Designing a minibinder against an SDR family oxidoreductase from Pseudomonadota

Target sequence: MSHPFSLHGKVGIVTGLANEDSIALGCAQALHQQGAEMLVTYASASDEPKVLPLAEAMGYPELLPCDVQDDPQLDALFDRARERWGRIDFVVHSIAFAPLEDLHGRVVDSSRE

Starting binder sequence: MKKYYVYRERYDENGIVVVMVKLEDEKGNEHVIIFIYPKEFVESEAIKRAEKRLVKKLEKFIEQ

Structure prediction before any mutation:
Amino acid sequence: MSHPFSLHGKVGIVTGLANEDSIALGCAQALHQQGAEMLVTYASASDEPKVLPLAEAMGYPELLPCDVQDDPQLDALFDRARERWGRIDFVVHSIAFAPLEDLHGRVVDSSRE
Amino acid sequence: MKKYYVYRERYDENGIVVVMVKLEDEKGNEHVIIFIYPKEFVESEAIKRAEKRLVKKLEKFIEQ
């Protein structure tokens, strides 16, 4: 689309960051490059050592734990967005469950559906 | 009353699916939620539940 700078002043949530292969990392990088501010989440505290080193690529967003399957954690996430910005322009939810090897195999299997 | 539009786009480059949901509040402001996942997760109950939960939380957030 024609307006990368149209995200300046926009704020939102990116979920699903787990490691350097996460789809969420690419999303967060792209949003940062377009001028957006973000809260970025990882589902489990065990992901924290892998996600903290990725902060620079995303423009040093606030990082929070949040399992989107847990309603109290989702409430806390949205409460933080209200506390910080008072608004949400976007939410991006991604799942990074497919390693590169597995992704190749699943592409072939999916075509047989 | 709040209105929203659901756009379902399948973007299968590199095996990735993108689903876009647009919410429009009573003032005409747009709010976008995007779901991105490997295509092998199409029809996953986890994705369906996440979509329902996140859309509902965003709707509630916008109204409050």
């Amino acid at each position: 689309m024609s307006h990368p700078f149209s995200l300046h002043g926009k704020v939102g949530i990116v979920t699903g960051l787990a490691n350097e292969d996460s789809i969420a990392l690419g999303c967060a990088q792209a949003l940062h490059q377009q001028g957006a501010e973000m809260l970025v989440t990882y589902a489990s505290a065990s992901d924290e050592p892998k996600v903290l080193p990725l902060a620079e690529a995303m423009g040093y967003p606030e990082l929070l734990p949040c399992d989107v399957q847990d309603d109290p954690q989702l409430d806390a996430l949205f409460d933080r967005a209200r506390e910080r910005w008072g608004r949400i322009d976007f939410v991006v939810h991604s799942i990074a469950f497919a390693p590169l090897e597995d992704l190749h195999g699943r592409v072939v299997d999916s075509s047989r559906e | 009353m709040k209105k929203y539009y659901v756009y379902r786009e399948r973007y299968d480059e590199n095996g990735i699916v993108v689903v876009m949901v647009k919410l429009e509040d009573e003032k005409g402001n747009e709010h976008v939620i995007i779901f991105i996942y490997p295509k092998e997760f199409v029809e996953s109950e986890a994705i369906k539940r996440a979509e329902k939960r996140l859309v509902k939380k965003l709707e509630k957030f916008i109204e409050q």

The site centers on the target strand from Phe90 to Ile95, which pairs through its backbone with the binder's third strand. Alongside it, the binder's helix lies against a target helix bearing hydrophobic Leu74 and Phe78 and charged Asp71, Asp75 and Arg82. All structures and binding effects here come from computation, and none has been measured. Each variant is compared with the parent sequence, meaning the best design up to that point.

The first variant carries R49M and R53S. Binder Arg49 grazes target Gln69, while Arg53 rests against Gln69 and Leu74 and forms a salt bridge with Asp71. Predicted binding is about unchanged, so the parent sequence stays. Met49 finds no stable partner and Ser53 only brushes Leu74, suggesting that this salt bridge is dispensable.

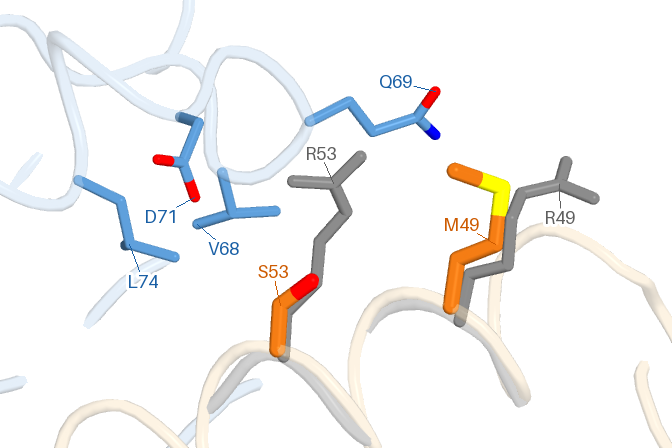
R53S and R49M near target Val68, Gln69, Asp71 and Leu74, with old side chains in gray, new ones in orange and target residues in blue. Throughout, dashed lines are the polar contacts of just the one model drawn; some don't hold up in repeat predictions, and the text doesn't count them.

Next come F35V and V42E. Binder Phe35 lies against target His93, and Val42 has no lasting contact. The pair is predicted to boost binding and becomes the parent sequence. Val35 hardly reaches His93 and Glu42 stays unengaged, but the pose shifts: binder Val32, Phe41 and Leu54 now meet target Phe90, Ala96 and Val91, respectively. Removing the ring may let the binder settle better, although neither mutation is tested alone.

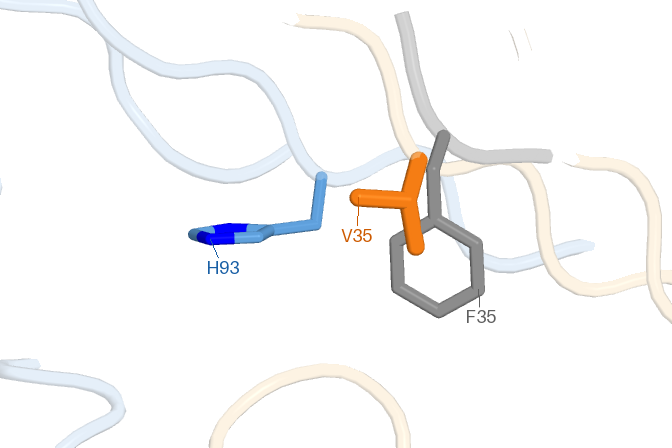
F35V beside target His93.

I36H and R53W change both strand and helix. Binder Ile36 packs against target Ile23 and Ser94, and Arg53 contacts Leu74 and Gln69, hydrogen bonding to the latter's backbone. This variant is predicted to diminish binding and is set aside. His36 keeps the strand pairing and hydrogen bonds to Ser94 but loses Ile23, while Trp53 lies on Asp71 and Leu74. Lost hydrophobic contact at 36 or added bulk at 53 could be responsible.

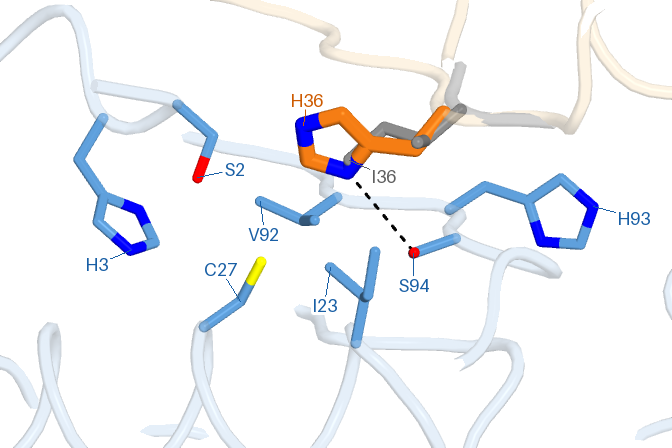
I36H among target residues including Ile23, Val92, His93 and Ser94.

With E30D and Q64D, the residues replaced are binder Glu30, which skims target Asp89, and Gln64, which hydrogen bonds to Arg82. The prediction hardly moves, and neither mutation is kept. Asp30 remains marginal, and Asp64 forms a salt bridge with Arg82. At an exposed chain end, such a charge pair may be worth little more than the bond it replaces.

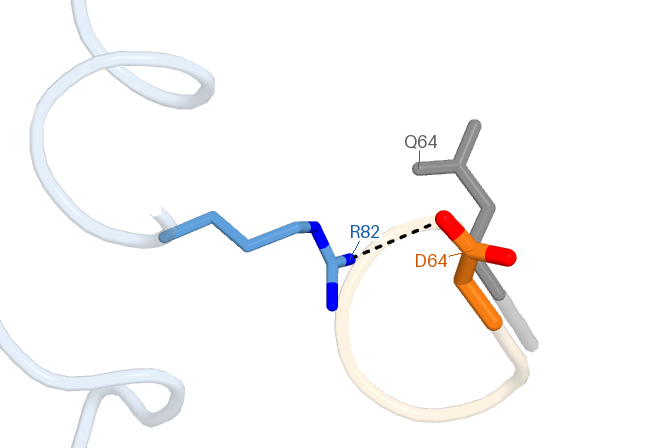
Q64D beside target Arg82.

I33L and L58K alter binder Ile33, which sits on target Val91, and Leu58, which sits on Phe78 and Ile88. Together they are predicted to diminish binding sharply, and they are dropped. The model cannot place this binder reliably, so there are no new contacts to interpret. Burying a lysine charge in a hydrophobic patch is the likelier problem, though leucine also suits a strand less well than isoleucine.

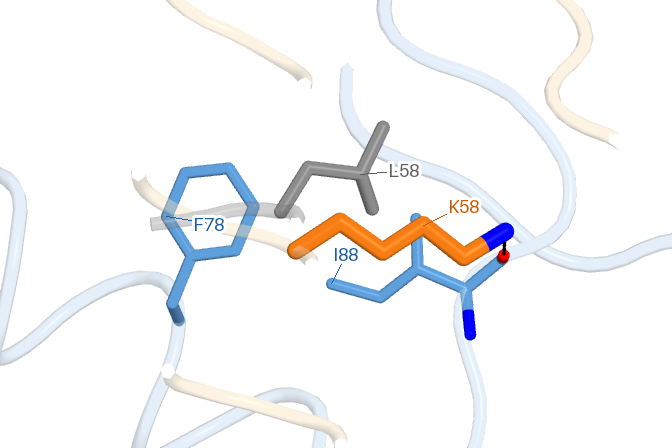
L58K with target Phe78 and Ile88.

In the variant with Y11W and A50D, the outgoing binder residues are Tyr11, with no stable contact, and Ala50, which just reaches target Val68 and His93. Modelled binding holds level, leaving the parent sequence in place. Trp11 stays out of the interface, while Asp50 packs against His93 and hydrogen bonds to it. That gain may be offset as binder Val32 and Phe41 lose contact with target Phe90 and Ile95.

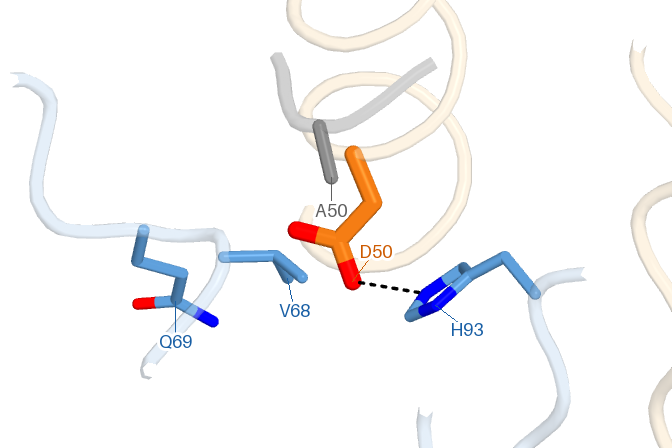
A50D near target Val68, Gln69 and His93.

E13R and Q64N affect binder Glu13, lightly touching target Arg106, and Gln64, hydrogen bonded to Arg82. No real change in binding is predicted, and the variant is not adopted. Arg13 has no lasting partner and Asn64 only grazes Arg82, so both original contacts appear to matter little.

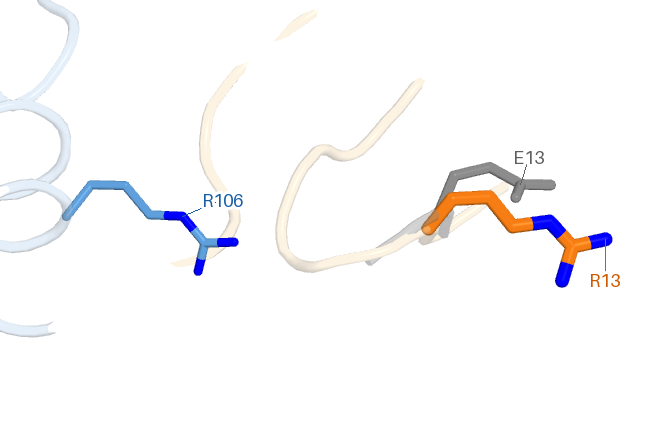
E13R near target Arg106.

I47T replaces a binder isoleucine resting on target Ile95, and Q64E replaces the glutamine bonded to Arg82. Computed binding is much the same, so the parent sequence stands. Thr47 retains only a faint contact with Ile95, and Glu64 forms a salt bridge with Arg82. Either both effects are small or they cancel.

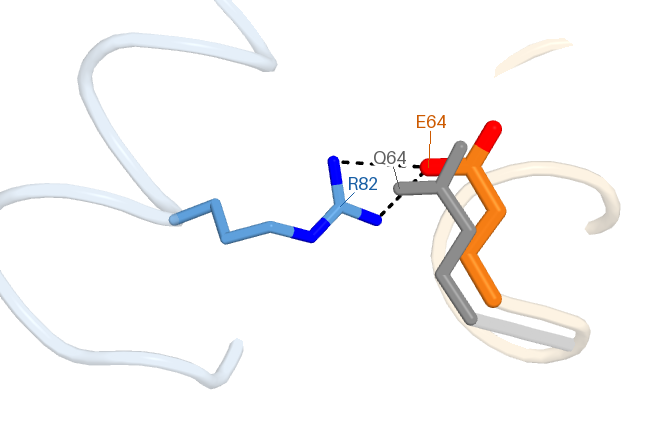
Q64E beside target Arg82.

Q64E is then paired with R53L, which removes the binder arginine's contacts with target Gln69 and Leu74. This combination is predicted to be neutral and is not retained. Leu53 keeps Leu74, Glu64 again pairs with Arg82, and the backbone of binder Ala46 gains a hydrogen bond to Gln69. Position 53 seems able to do without a positive charge.

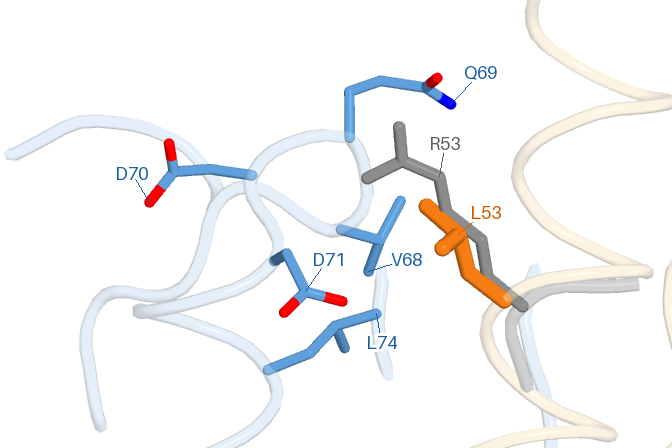
R53L with target Val68, Gln69, Asp70, Asp71 and Leu74.

F61Y and Q64R sit at the binder's C-terminal end. Phe61 nestles among target Phe78, Arg82, Gly86, Arg87 and Ile88, and Gln64 hydrogen bonds to Arg82. The mutations are predicted to diminish binding and are discarded. Tyr61 holds on to Phe78 and Arg82 but loses the loop from Gly86 to Ile88, perhaps because its hydroxyl does not fit. Arg64 lies against Arg82 without the hydrogen bond, and their like charges may add to the cost.

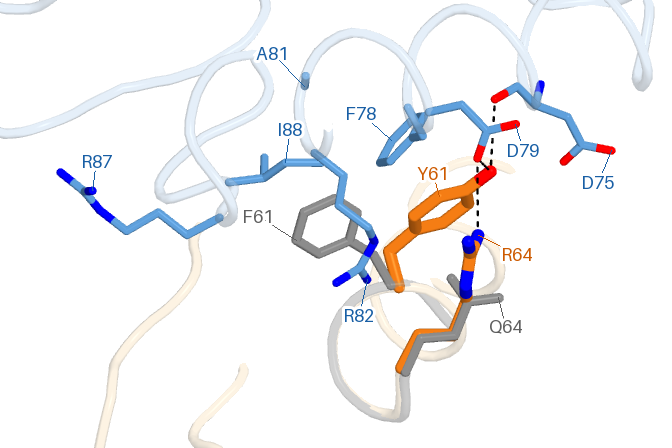
F61Y and Q64R among target residues including Phe78, Ala81, Arg82, Arg87 and Ile88.

Y37W and L58Y enlarge binder Tyr37, which brushes target Ile95, and Leu58, which contacts Phe78 and Ile88. The result is predicted to diminish binding, so the parent sequence remains. Trp37 packs on Ile95, while Tyr58 leaves Phe78, reaches Phe90 and Val91, and hydrogen bonds to the backbone from Ile88 to Phe90. Meanwhile, binder Val32 loses Phe90, and Pro38 and Phe41 lose Ala96. The larger rings may disturb the fit along the strand.

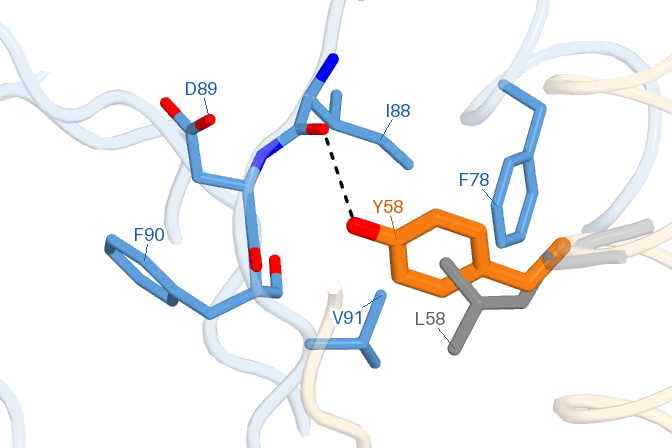
L58Y with target Phe78, Ile88, Asp89, Phe90 and Val91.

E30D returns with H31N. Binder Glu30 is at the fringe of target Asp89, and His31 hydrogen bonds to the Ile88 backbone. Predicted binding is comparable, and nothing is carried forward. Asp30 now touches target Glu113, and Asn31 preserves the bond to Ile88, suggesting that a smaller polar group can do the histidine's job.

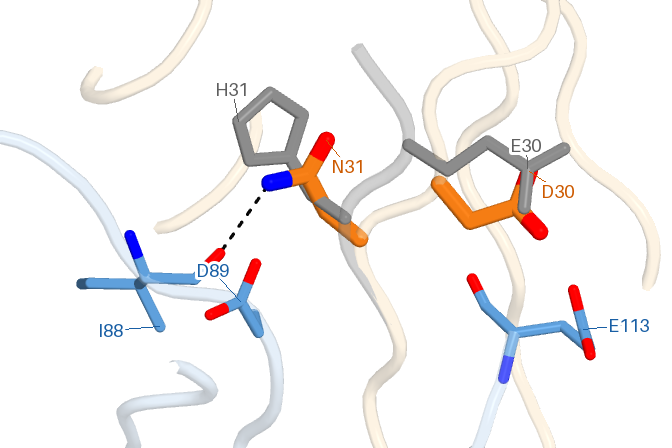
H31N and E30D near target Ile88, Asp89 and Glu113.

Y37V and I47K both concern target Ile95, which binder Tyr37 touches lightly and Ile47 more fully. They leave modelled binding essentially where it was and are not kept. Val37 and Lys47 both pack against Ile95, while binder Phe41 loses it. This spot is probably open enough for lysine to use its hydrocarbon stem while keeping its charge in water.

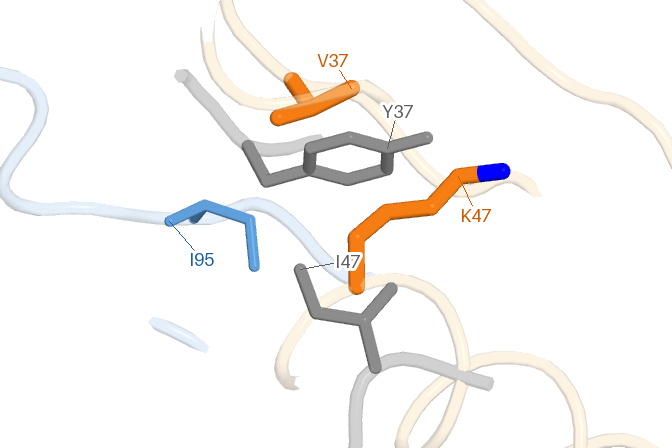
I47K and Y37V around target Ile95.

E30Q and I33V modify binder Glu30, grazing target Asp89, and Ile33, lying on Val91. This variant is predicted to boost binding and takes over as the parent sequence. Gln30 and Val33 touch those partners only lightly, while binder Leu54 gains target Leu74 and Leu58 loses Phe78. Neutralizing position 30 may ease repulsion from Asp89, and valine may fit more easily while still favoring a strand. The contacts do not reveal which matters more.

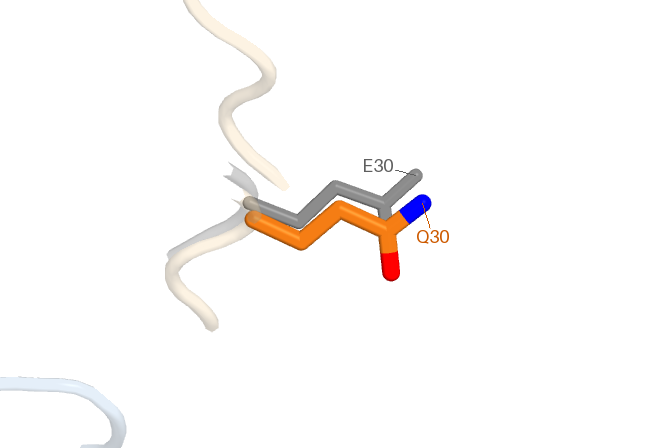
E30Q, with no target residue near enough to be drawn.

R10F and K57R follow. Binder Arg10 has no stable contact, whereas Lys57 lies across target Leu74 and Phe78 and forms salt bridges with Asp71 and Asp75. The pair is predicted to diminish binding and is rejected. Phe10 makes no lasting contact and Arg57 keeps the lysine's partners. Binder Gln64 no longer packs against Arg82, but the contacts offer little explanation.

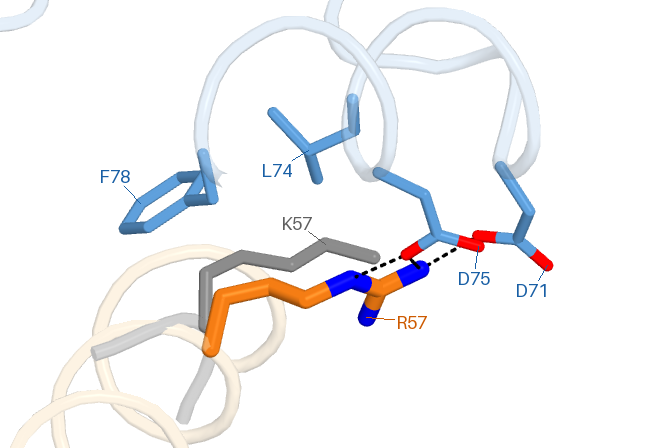
K57R with target Asp71, Leu74, Asp75 and Phe78.

F41V and L54F replace binder Phe41, on target Ile95, and Leu54, which sits among Leu74, Phe78, Val91 and His93. These changes are predicted to diminish binding, and the parent sequence is retained. The pose shifts, with Val41 moving to target Leu103 and Phe54 adding Thr15 and Val68 to its partners. The ring may be too large for its pocket despite touching more, or losing Phe41 may be the cost.

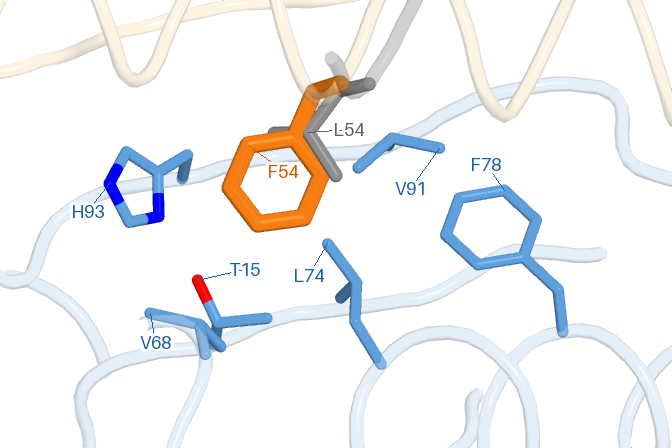
L54F among target Thr15, Val68, Leu74, Phe78, Val91 and His93.

V33A trims a binder valine that skims target Val91, and R53Y replaces the arginine contacting Gln69, Asp71 and Leu74. The variant is predicted to diminish binding and goes no further. Ala33 still skims Val91, but Tyr53 only brushes Val68, Gln69 and Leu74. Binder Tyr37 also loses target Ile95, and Leu54 loses Phe78. Since serine and leucine are tolerated at 53 in earlier variants, an awkward ring or alanine's weak strand preference seems a likelier cause than the lost charge.

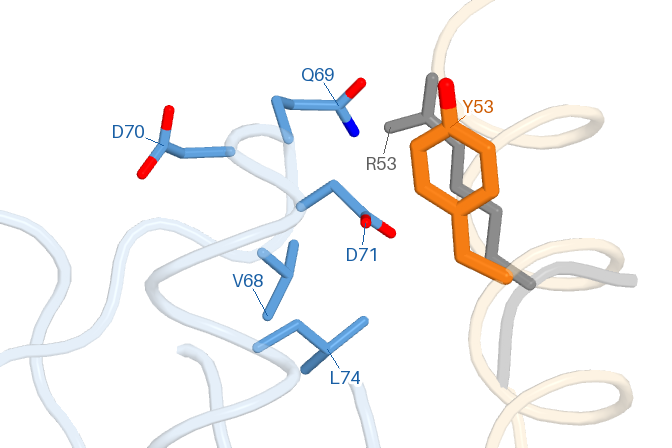
R53Y with target Val68, Gln69, Asp70, Asp71 and Leu74.

M20F is combined with K57R. Binder Met20 has no steady partner, and Lys57 contacts target Asp71, Leu74, Asp75 and Phe78. Binding is predicted to stay about the same, so neither mutation is adopted. Phe20 reaches target Arg106 and Ser110, and Arg57 again preserves the lysine's contacts. This hints that R10F drives the earlier decline, unless Phe20 is masking a cost of Arg57.

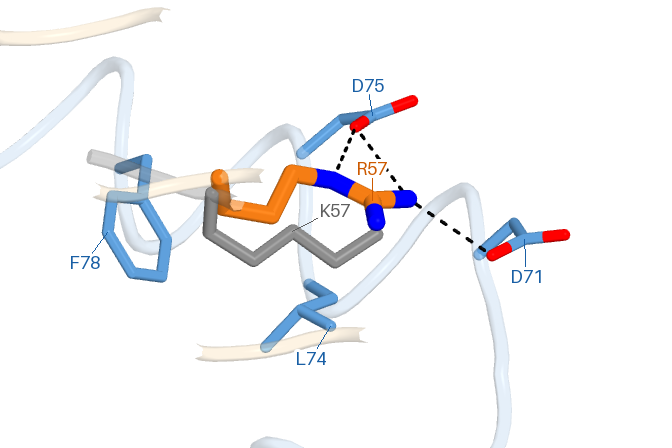
K57R beside target Asp71, Leu74, Asp75 and Phe78.

The best design overall carries E30Q, I33V, F35V and V42E. It has a confidently modelled interface and is predicted to bind better than the starting binder.

Final binder sequence: MKKYYVYRERYDENGIVVVMVKLEDEKGNQHVVIVIYPKEFEESEAIKRAEKRLVKKLEKFIEQ

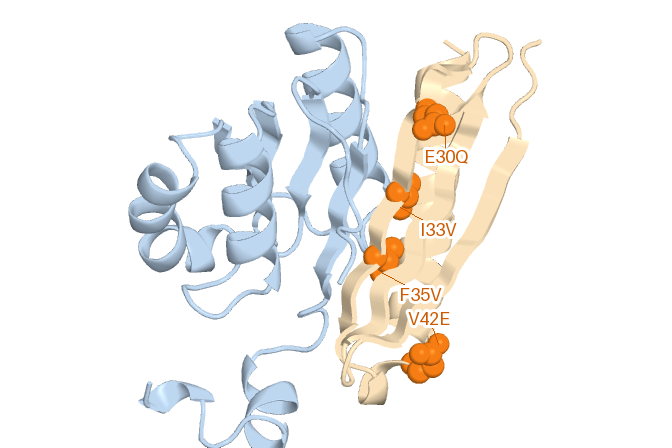
The final complex, with the target in pale blue, the binder in pale orange and side chains that differ from the start as orange spheres.

For this target, the predictions favor a binder strand whose Val32, Ile34 and Ile36 pair with the target backbone from Asp89 to Ile95, with a hydrophobic side chain at 36 reaching target Ile23. The best design has compact valines at 33 and 35, neutral glutamine at 30 and a hydrogen bonding side chain at 31. On the binder helix, the predictions favor leucines at 54 and 58 and phenylalanine at 61 to cover target Leu74, Phe78, Ile88 and Val91, plus a long positive side chain at 57 for Asp71 and Asp75.

Binder positions 37, 47, 53 and 64 tolerate several substitutions, and an added salt bridge at 64 brings no predicted gain. Because mutations come in pairs, the things to avoid remain inferences: a charge at 58 above all, then aromatic rings at 53, 54 or 58, histidine at 36, alanine at 33, tyrosine at 61, and a positive charge facing target Arg82.